The target is an exosome protein from the TACK group of archaea, and the sequence below may be only one domain of it. Exosomes are complexes that process and degrade RNA.

Target sequence: MSSARATSVEYTAFIHATEDHDKVLTAVLNVMPPRLRGRADISVEETHGHYENPITILRACFRNPDQASESLTWVLSNMPPEDRTFLAGRLDLHLDEKSRVYIRLDKQEAFLGRIKLSYGNDVIRVRFTFKGAKNEVKELLLLMLG

The site combines two surfaces. One is a strand, D41 to H48, whose edge is open to pairing. The other is a helix running from H21 to L29, which offers polar residues (H21, D22, T26) beside greasy ones (L25, L29). Between them lies a loop, G38 to A40, that includes the positively charged R39.

The binder is a 75-residue minibinder. Its helix 1 lies over the target's helix and strand, while its strand 3 pairs with the target's strand.

Starting binder, the first incumbent: MSKEHKSLISVVLKIIKRFGLEPKAKRLEENDGRVKFDITAKRKDGELKRITGRSNTKFTPEEIEQLKRTFGFED

Modelled complex:
Amino acid sequence: MSSARATSVEYTAFIHATEDHDKVLTAVLNVMPPRLRGRADISVEETHGHYENPITILRACFRNPDQASESLTWVLSNMPPEDRTFLAGRLDLHLDEKSRVYIRLDKQEAFLGRIKLSYGNDVIRVRFTFKGAKNEVKELLLLMLG
Amino acid sequence: MSKEHKSLISVVLKIIKRFGLEPKAKRLEENDGRVKFDITAKRKDGELKRITGRSNTKFTPEEIEQLKRTFGFED
């Protein structure tokens, strides 16, 4: 039986100069459990990409293990079956040596209220940090993915 | 204020409005025009939340004063 537990989660999205800030914020909120959407700690960073184009980086974070676990359960249970199968089959590519799990979700689908796995460029990056060994995290995630 | 720096301010203001937050404590650090700020704000149910902002590009002195005025920072 796995003893791993999610302890924090961080959502990261880029806001490009041409994008509507409200739509990107909505997309980030939509991939959180509805109950938690107003409870995240928020970080906003302004920087420049290549050729001096402005980029705003939005980060939202839960550092409470109960909230992180609720967030993990919600995102995985709302992921379509084909995406859950795809993620389960490639889980080693999403898990690092520090027991962190990285999931990338389609930003446009998120704005529409859907959880959709993506490996493209226009994504919300979700990082879960776990307490527990890497193999225990993998066991937990495989069980949750079904 | 430049269009680039307005984005940072706009996003933070939208978060405060969207989450229904009441700012309670505000800190601003500035070094060579680069700003970093920290806002502690209260939700309607009393829970405190943290909003931080950071710029990796330089604000002019005028832009820093506008930032301070917008969010109520004082040094």

Structures and outcomes alike were computed: every effect on binding came from a structure prediction model's scoring of the interface, and nothing was measured.

## Step 1: L8F, R18H, F59L

Two swaps fell on helix 1. L8 packed against the target's V44 and E46, while R18 reached L25, L29, T26 and the backbone of D22. The third, F59, sat in a loop with no lasting target contact.

For binding to the target, this set was predicted to be strongly detrimental, so the incumbent stayed. F8 still covered V44 and E46 and added E45, but H18 kept only L29. Histidine is shorter than arginine, which probably cost the contacts with D22, L25 and T26. The set does not show which swap did the harm.

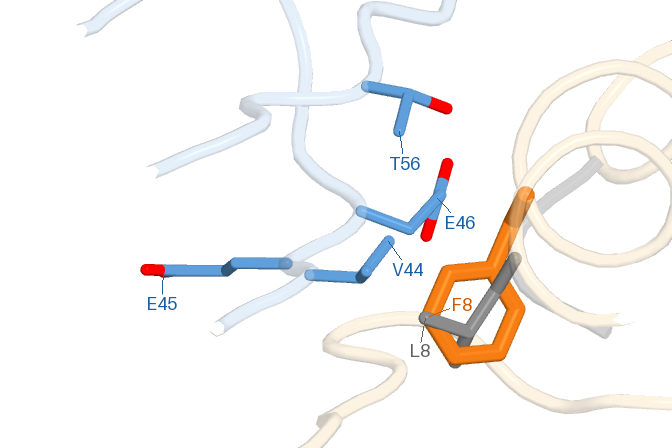
Close-up of L8F, with the old side chain in gray, the new one in orange and the target's V44, E45, E46 and T56 in blue. Only one of the repeated predictions is pictured each time, with dashes for its possible hydrogen bonds; the text counts only contacts that most of the models share.

## Step 2: E4Q, E47N

E4, near the start of helix 1, packed against the target's E46 and P54. E47, on strand 3, formed a salt bridge with the target's R39.

Substitution set E4Q, E47N; predicted standing against the incumbent: underperformed it. The incumbent was kept. Q4 held its old contacts and added a hydrogen bond to the backbone of T47. N47 only brushed R39, as expected of a side chain with no charge to pair with arginine. Salt bridges from the binder's K14 and K49 also disappeared, so the loss cannot be pinned on one swap.

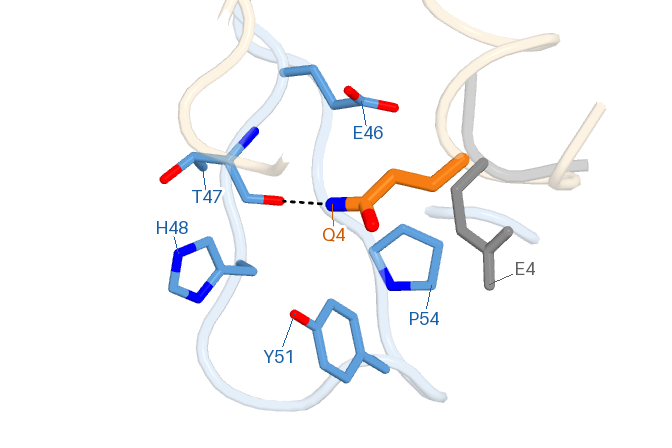
Close-up of E4Q with the target's E46, T47, H48, Y51 and P54.

## Step 3: E4R, L8I, V11T

All three swaps were on helix 1. E4 touched the target's E46 and P54, L8 touched V44 and E46, and V11 packed among I15, H21 and V44.

The predicted affinity flag for the set was DOWN, and the incumbent stood. R4 and I8 kept the contacts of the residues they replaced. T11 gained a hydrogen bond to H21 but lost its packing on I15. Threonine is more polar than valine, so it may have suited this greasy spot less well, though the three swaps were never separated.

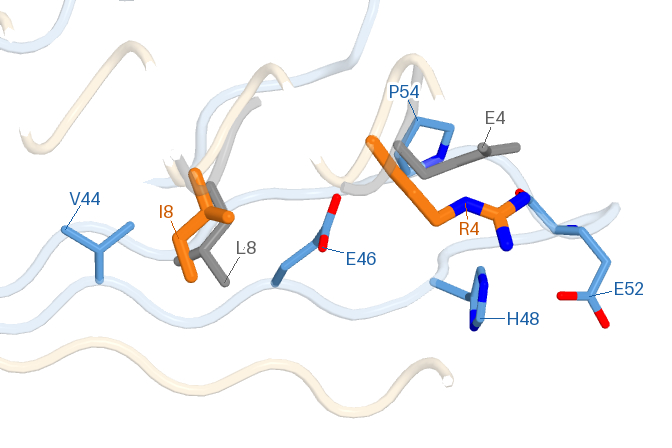
Close-up of E4R and L8I with the target's V44, E46, H48, E52 and P54.

## Step 4: E47L, R50I

Both swaps were on strand 3. E47 held its salt bridge with the target's R39. R50 used its backbone to bond with D41 and I42, and its side chain lay against D41.

The E47L, R50I variant was predicted to bind the target less avidly than the incumbent, which was retained. L47 made only slight contact with R39, and I50 kept its backbone pairing with I42 but lost D41. Both swaps removed a charge that had faced an opposite charge on the target, a plausible reason for the drop.

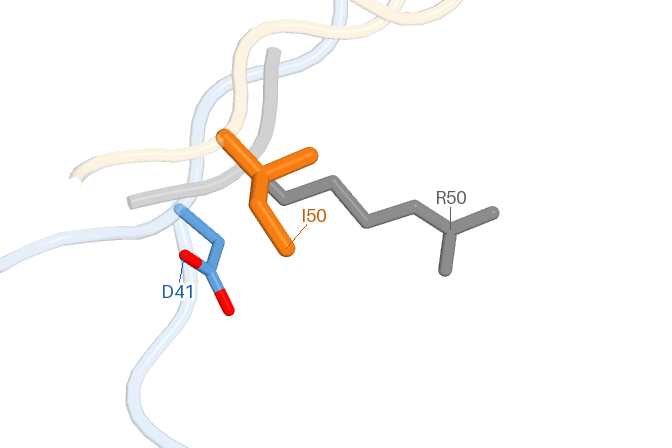
Close-up of R50I with the target's D41.

## Step 5: R18A, F19M

These neighbors sat toward the end of helix 1. R18 reached the target's D22, L25, T26 and L29. F19 packed against L29, R37, G38 and I42.

For binding to the target, the pair was predicted to be detrimental, and the incumbent held its place. A18 grazed L25 and nothing more, while M19 kept G38 and I42 but lost L29 and R37. Alanine is probably too short to replace arginine's reach here. How much M19 contributed is unknown.

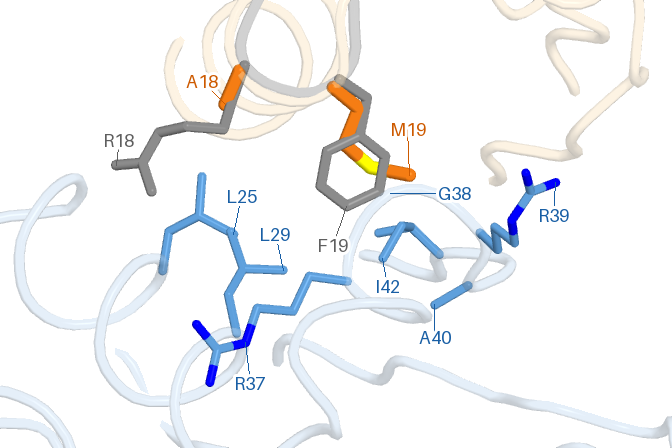
Close-up of R18A and F19M with the target's L25, L29, R37, G38, R39, A40 and I42.

## Step 6: L8E, F19L, T57A

L8 packed on the target's V44 and E46, F19 on L29, R37, G38 and I42, and the loop residue T57 on H48.

Substitution set L8E, F19L, T57A; predicted standing against the incumbent: far below it. Nothing was carried forward. E8 sat close to the target's E46, L19 kept only L29, and A57 had little hold on H48. Two negative charges side by side repel, so E8 is a likely contributor, but the other swaps also lost contact.

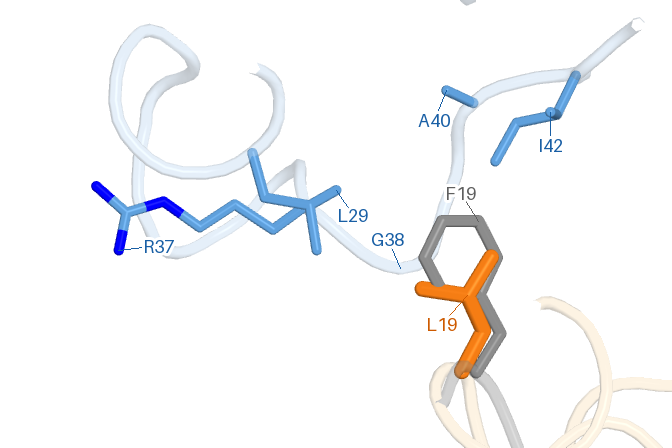
Close-up of F19L with the target's L29, R37, G38, A40 and I42.

## Step 7: R18I, R43V, R50I

Three arginines were replaced. R18 reached the target's D22, L25, T26 and L29. R43, on strand 2, bonded to the backbone of G38 and packed on R39 despite their like charges. R50 paired with I42 and contacted D41.

The predicted affinity flag was DOWN, so the incumbent remained. I18 and V43 made only glancing contact, while I50 kept its backbone bonds to D41 and I42. The shorter, uncharged side chains at 18 and 43 probably could not replace the arginines' polar contacts.

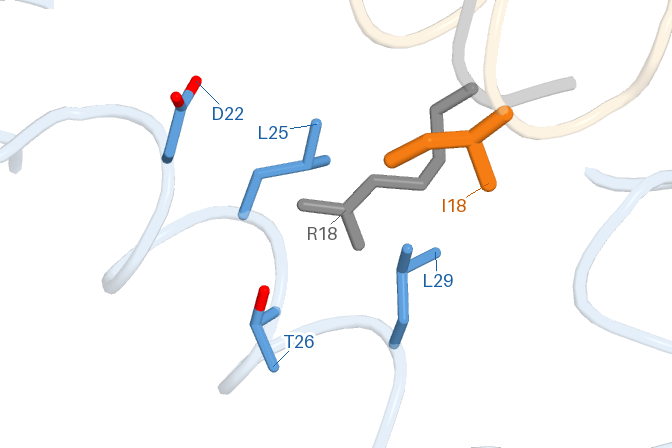
Close-up of R18I with the target's D22, L25, T26 and L29.

## Step 8: F19Y, R54P, F59I

F19 packed on the target's L29, R37, G38 and I42. R54, on strand 3, paired backbone to backbone with V44 and E46. F59 had no lasting target contact.

The variant was predicted to bind the target far less avidly than the incumbent, which stayed in place. The model settled on no reliable placement, so there are no new contacts to interpret. Proline commonly disrupts strand pairing, which makes R54P a reasonable suspect, but not a proven one.

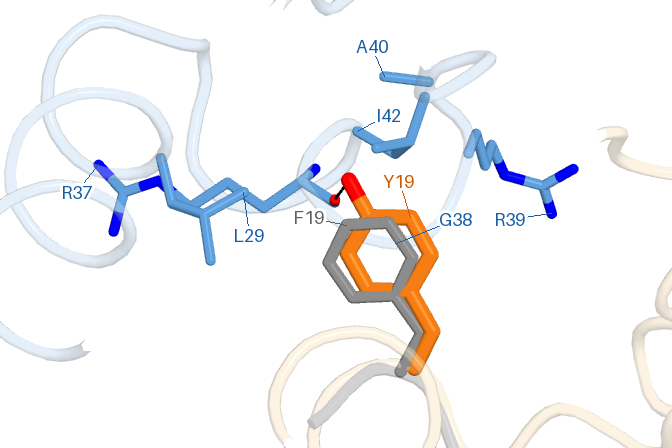
Close-up of F19Y with the target's L29, R37, G38, R39, A40 and I42.

## Step 9: L8F, R54E

L8 packed on the target's V44 and E46. R54 joined the strand pairing with V44 and E46 through its backbone.

For binding to the target, the pair was predicted to be about neutral, and the incumbent was kept. F8 covered V44, E45 and E46, and E54 preserved both backbone pairings. Since R54's listed contacts came from its backbone, reversing the side chain's charge may have mattered little.

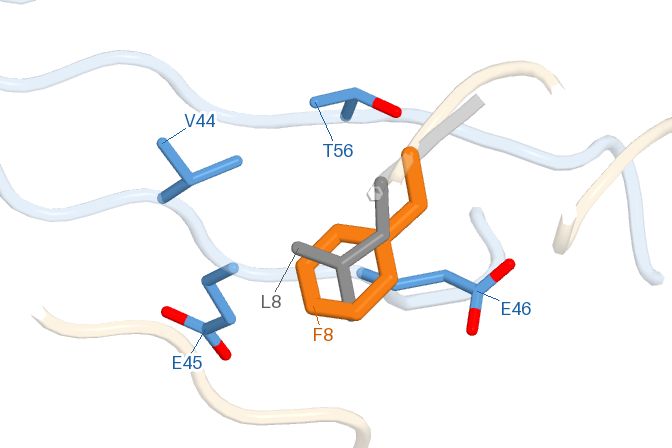
Close-up of L8F with the target's V44, E45, E46 and T56.

## Step 10: E47Q, N56H, F59L

E47 formed its salt bridge with the target's R39. N56, in the loop after strand 3, bonded to E45, paired with the backbone of E46 and packed on T47. F59 again lacked a steady contact.

Substitution set E47Q, N56H, F59L; predicted standing against the incumbent: underperformed it. The incumbent stayed. H56 reproduced all of N56's contacts, whereas Q47 had a hydrogen bond to R39 in place of the salt bridge. Glutamine is uncharged, so a weaker hold on R39 is a plausible part of the loss.

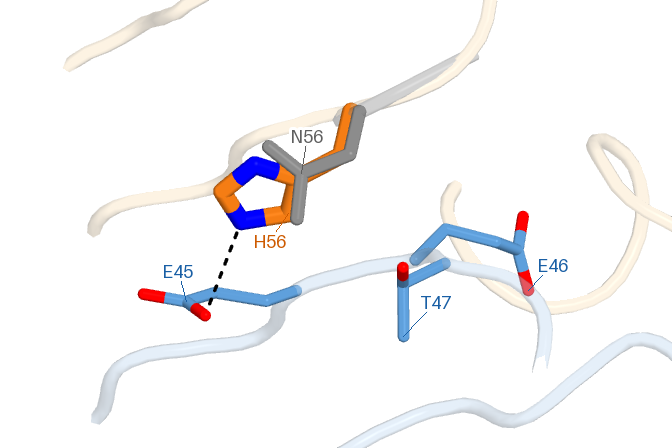
Close-up of N56H with the target's E45, E46 and T47.

## Step 11: K49R, S55H

K49, on strand 3, bonded to the backbone of the target's R39, packed on R39 and A40, and formed a salt bridge with D41. S55, near the strand's end, hydrogen-bonded to E46.

The predicted affinity flag was DOWN, and by a large margin, leaving the incumbent unchanged. R49 kept everything except the packing on A40. H55 packed on E46 but lost the hydrogen bond. Histidine is much bulkier than serine and may have fitted poorly, yet these modest changes do not fully explain so large a drop.

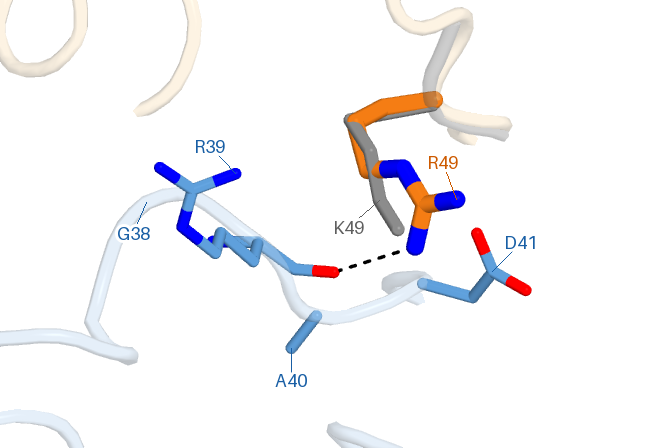
Close-up of K49R with the target's G38, R39, A40 and D41.

## Step 12: D45W, T52M

D45, in the loop before strand 3, formed a salt bridge with the target's R39. T52 paired through its backbone with I42 and V44 and hydrogen-bonded to S43.

The variant was predicted to bind the target far less avidly than the incumbent, which was retained. No dependable pose emerged, so the new contacts are unknown. Tryptophan carries no charge to pair with R39, which may have contributed, but T52M cannot be ruled out.

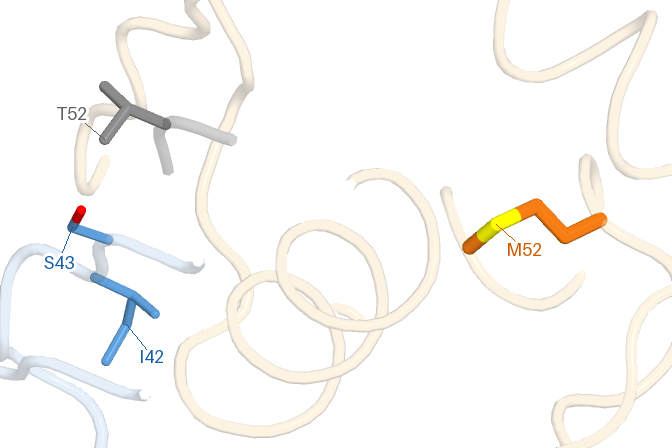
T52M laid onto the earlier design's pose, with the target's I42 and S43.

## Step 13: K49I, N56H

K49 again offered its bond to the backbone of the target's R39, its packing on R39 and A40, and its salt bridge with D41. N56 contacted E45, E46 and T47.

For binding to the target, the pair was predicted to be beneficial, and it became the new incumbent. I49 packed only on R39, while H56 kept N56's contacts and added packing on E45. Isoleucine placed no positive charge beside R39, unlike lysine or arginine, which may have helped. Even so, contacts were lost at 49, so the contacts alone do not account for the gain.

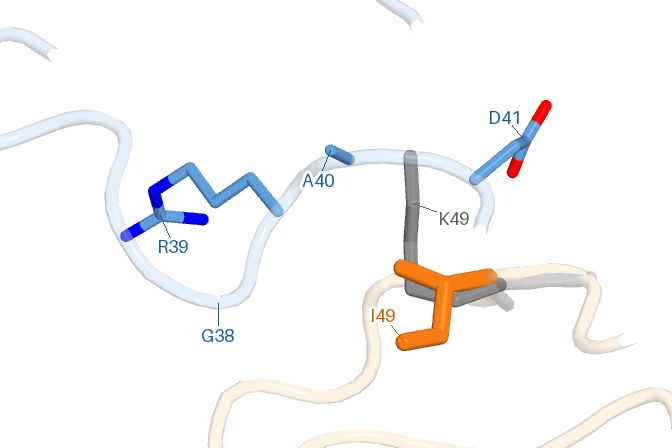
Close-up of K49I with the target's G38, R39, A40 and D41.

## Step 14: E4D, I49Y, R50E

In this incumbent, E4 packed on the target's E46 and I49 on R39. R50 paired with I42 and bonded to D41 through its backbone.

Substitution set E4D, I49Y, R50E; predicted standing against the incumbent: far below it. The incumbent held. Y49 spread over G38, R39, A40 and I42, so more contact did not mean a better prediction. It was also uncharged, so losing the lysine's charge is not sufficient for a gain. E50 lost its bond to D41; two negative charges there would repel, a possible cause. D4 had only slight contacts.

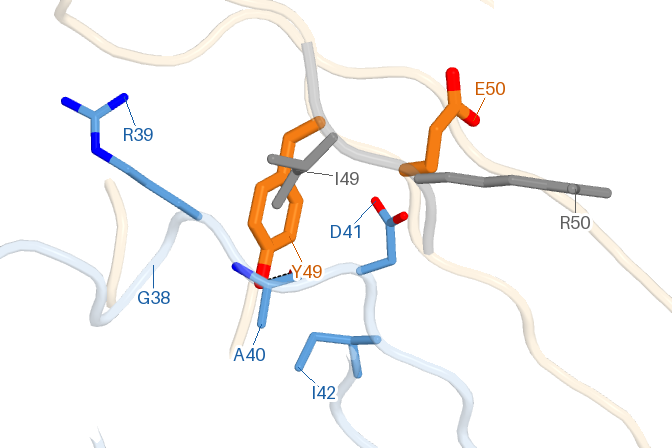
Close-up of I49Y and R50E with the target's G38, R39, A40, D41 and I42.

## Step 15: E4S, L8F, R50K

E4 packed on the target's E46, L8 on V44 and E46, and R50 held D41 and I42 through its backbone.

The predicted affinity flag was FLAT, and the incumbent was not replaced. S4 hydrogen-bonded to E46 and packed on P54, F8 covered V44, E45 and E46, and K50 kept both backbone bonds. Lysine shares arginine's positive charge, which probably made that swap easy to absorb.

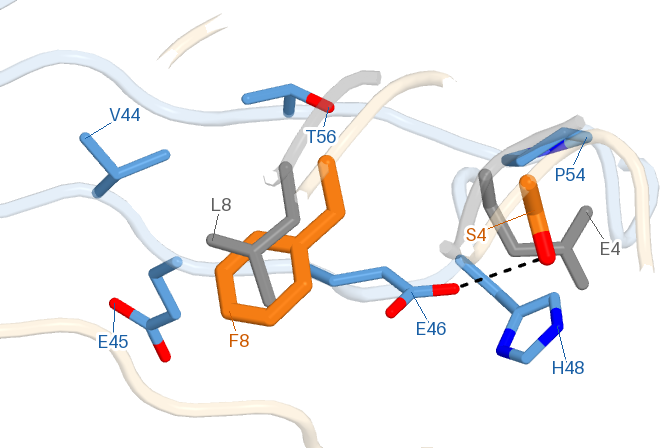
Close-up of E4S and L8F with the target's V44, E45, E46, H48, P54 and T56.

## Step 16: K14R, D45E, R54Y

K14, on helix 1, packed on the target's H21 and D22 and formed a salt bridge with D22. D45 held its salt bridge with R39, and R54 its backbone pairing with V44 and E46.

The variant was predicted to bind the target less avidly than the incumbent, which stayed. R14 kept the salt bridge, and Y54 kept the pairing while adding contact with E45. E45 in the binder, however, had no steady target contact. Glutamate has the same charge as aspartate but is longer, so length may matter at this position.

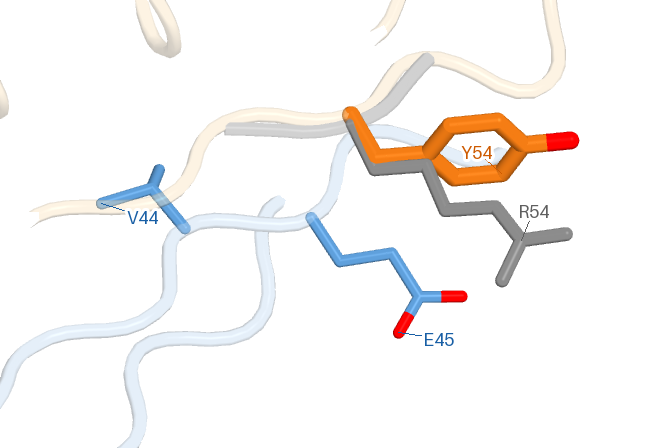
Close-up of R54Y with the target's V44 and E45.

## Step 17: K14S, T52I

K14 held its salt bridge with the target's D22 and packed on H21. T52 paired with I42 and V44 through its backbone.

For binding to the target, the pair was predicted to be about neutral, so the incumbent was kept. S14 hydrogen-bonded to both H21 and D22, and I52 preserved the strand pairing. Serine is small but polar, which may be enough beside these polar residues.

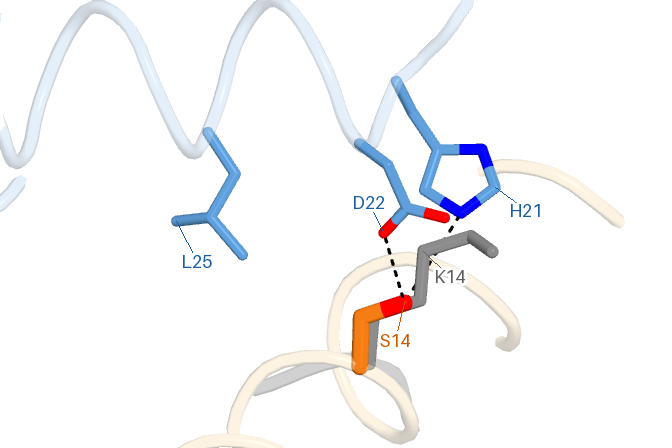
Close-up of K14S with the target's H21, D22 and L25.

## Step 18: E4S, S7R, F19L

E4 packed on the target's E46, S7 hydrogen-bonded to H21 and T56, and F19 packed on L29, R37 and G38.

Substitution set E4S, S7R, F19L; predicted standing against the incumbent: outperformed it. The set was carried forward as the new incumbent. S4 both bonded to and packed on E46, R7 only skimmed I15, A17 and T56, and L19 kept G38 alone. Removing a negative charge beside E46 may have helped, although Q4 and R4 had also done so in weaker sets. The thinner contacts at 7 and 19 do not explain the gain.

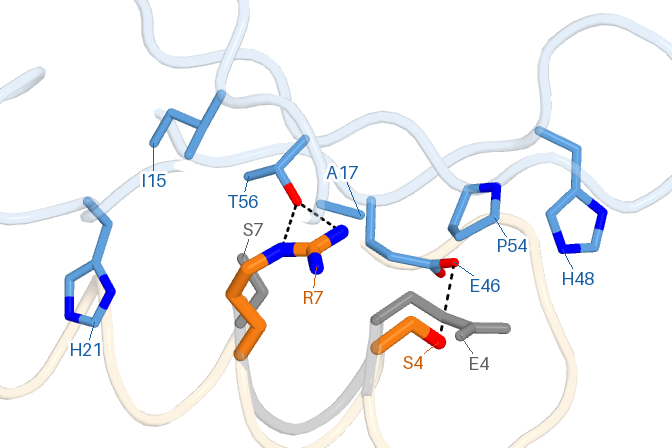
Close-up of E4S and S7R with the target's I15, A17, H21, E46, H48, P54 and T56.

## Step 19: K14S, R50K, R54K

K14 packed on the target's H21 and D22 and held its salt bridge with D22. R50 and R54 both paired with the target strand through their backbones.

The predicted affinity flag was FLAT, and the incumbent stayed. S14 kept a hydrogen bond to D22, and K50 and K54 preserved every backbone bond. The binder's R18 lost a salt bridge with D22, at no clear predicted cost. Both lysines retained arginine's positive charge, consistent with little change.

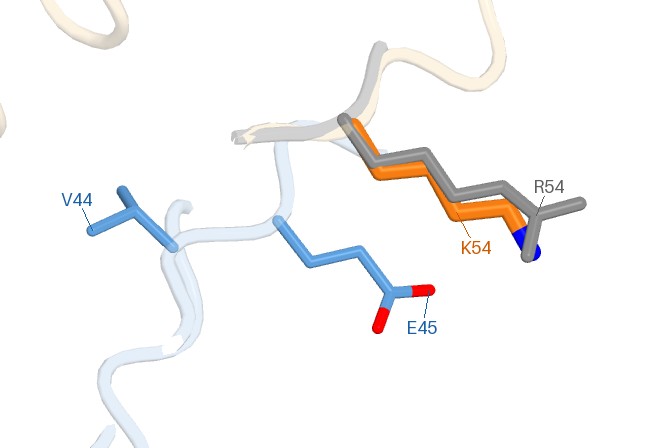
Close-up of R54K with the target's V44 and E45.

## What this target wants from a binder

The overall best was the incumbent from step 18, carrying E4S, S7R, F19L, K49I and N56H. It was predicted to bind far better than the starting design.

Final binder: MSKSHKRLISVVLKIIKRLGLEPKAKRLEENDGRVKFDITAKRKDGELIRITGRSHTKFTPEEIEQLKRTFGFED

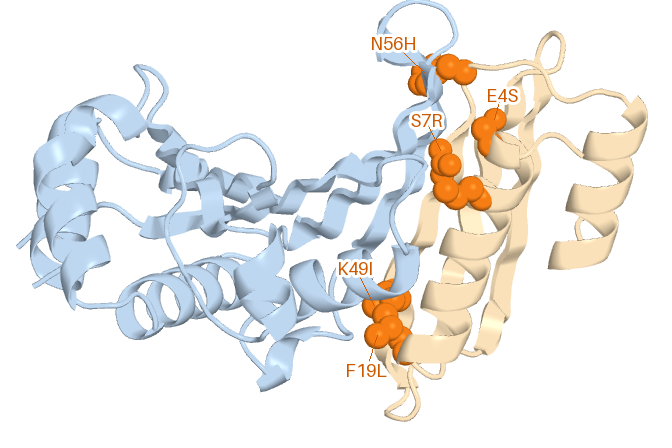
The whole final complex, with the target in pale blue, the binder in pale orange and the side chains that differ from the start as orange spheres.

The predictions favor a strand 3 that keeps its backbone pairing with the target's I42, V44 and E46. Where that pairing held, side chains could vary: K or E at 54 and I at 52 appeared in neutral sets. At 50, K was tolerated, while I and E appeared only in losing sets, so a positive charge near D41 looks sensible. Proline at 54 is best avoided.

Around the target's R39, the predictions favor negative charge at 45 and 47. Every replacement there came in a losing set, though always with other swaps. Position 49 is less clear: I was in a winning set, R and Y in poor ones.

On helix 1, position 8 wants a greasy side chain over V44: L served well, F was tolerated in two of three sets, and E is a poor bet beside E46. V11 suits its greasy pocket. Position 14 accepted K or a small polar S near H21 and D22. R18 is worth keeping, since H, A and I all accompanied losses. Serine at 4 looks promising beside E46, while L19 and H56 each appeared in both winning and losing sets, so their value depends on context or remains unresolved.

The broader lesson is to match charge and preserve strand pairing before chasing extra contact, and to test the winning swaps singly, because no step here isolated one.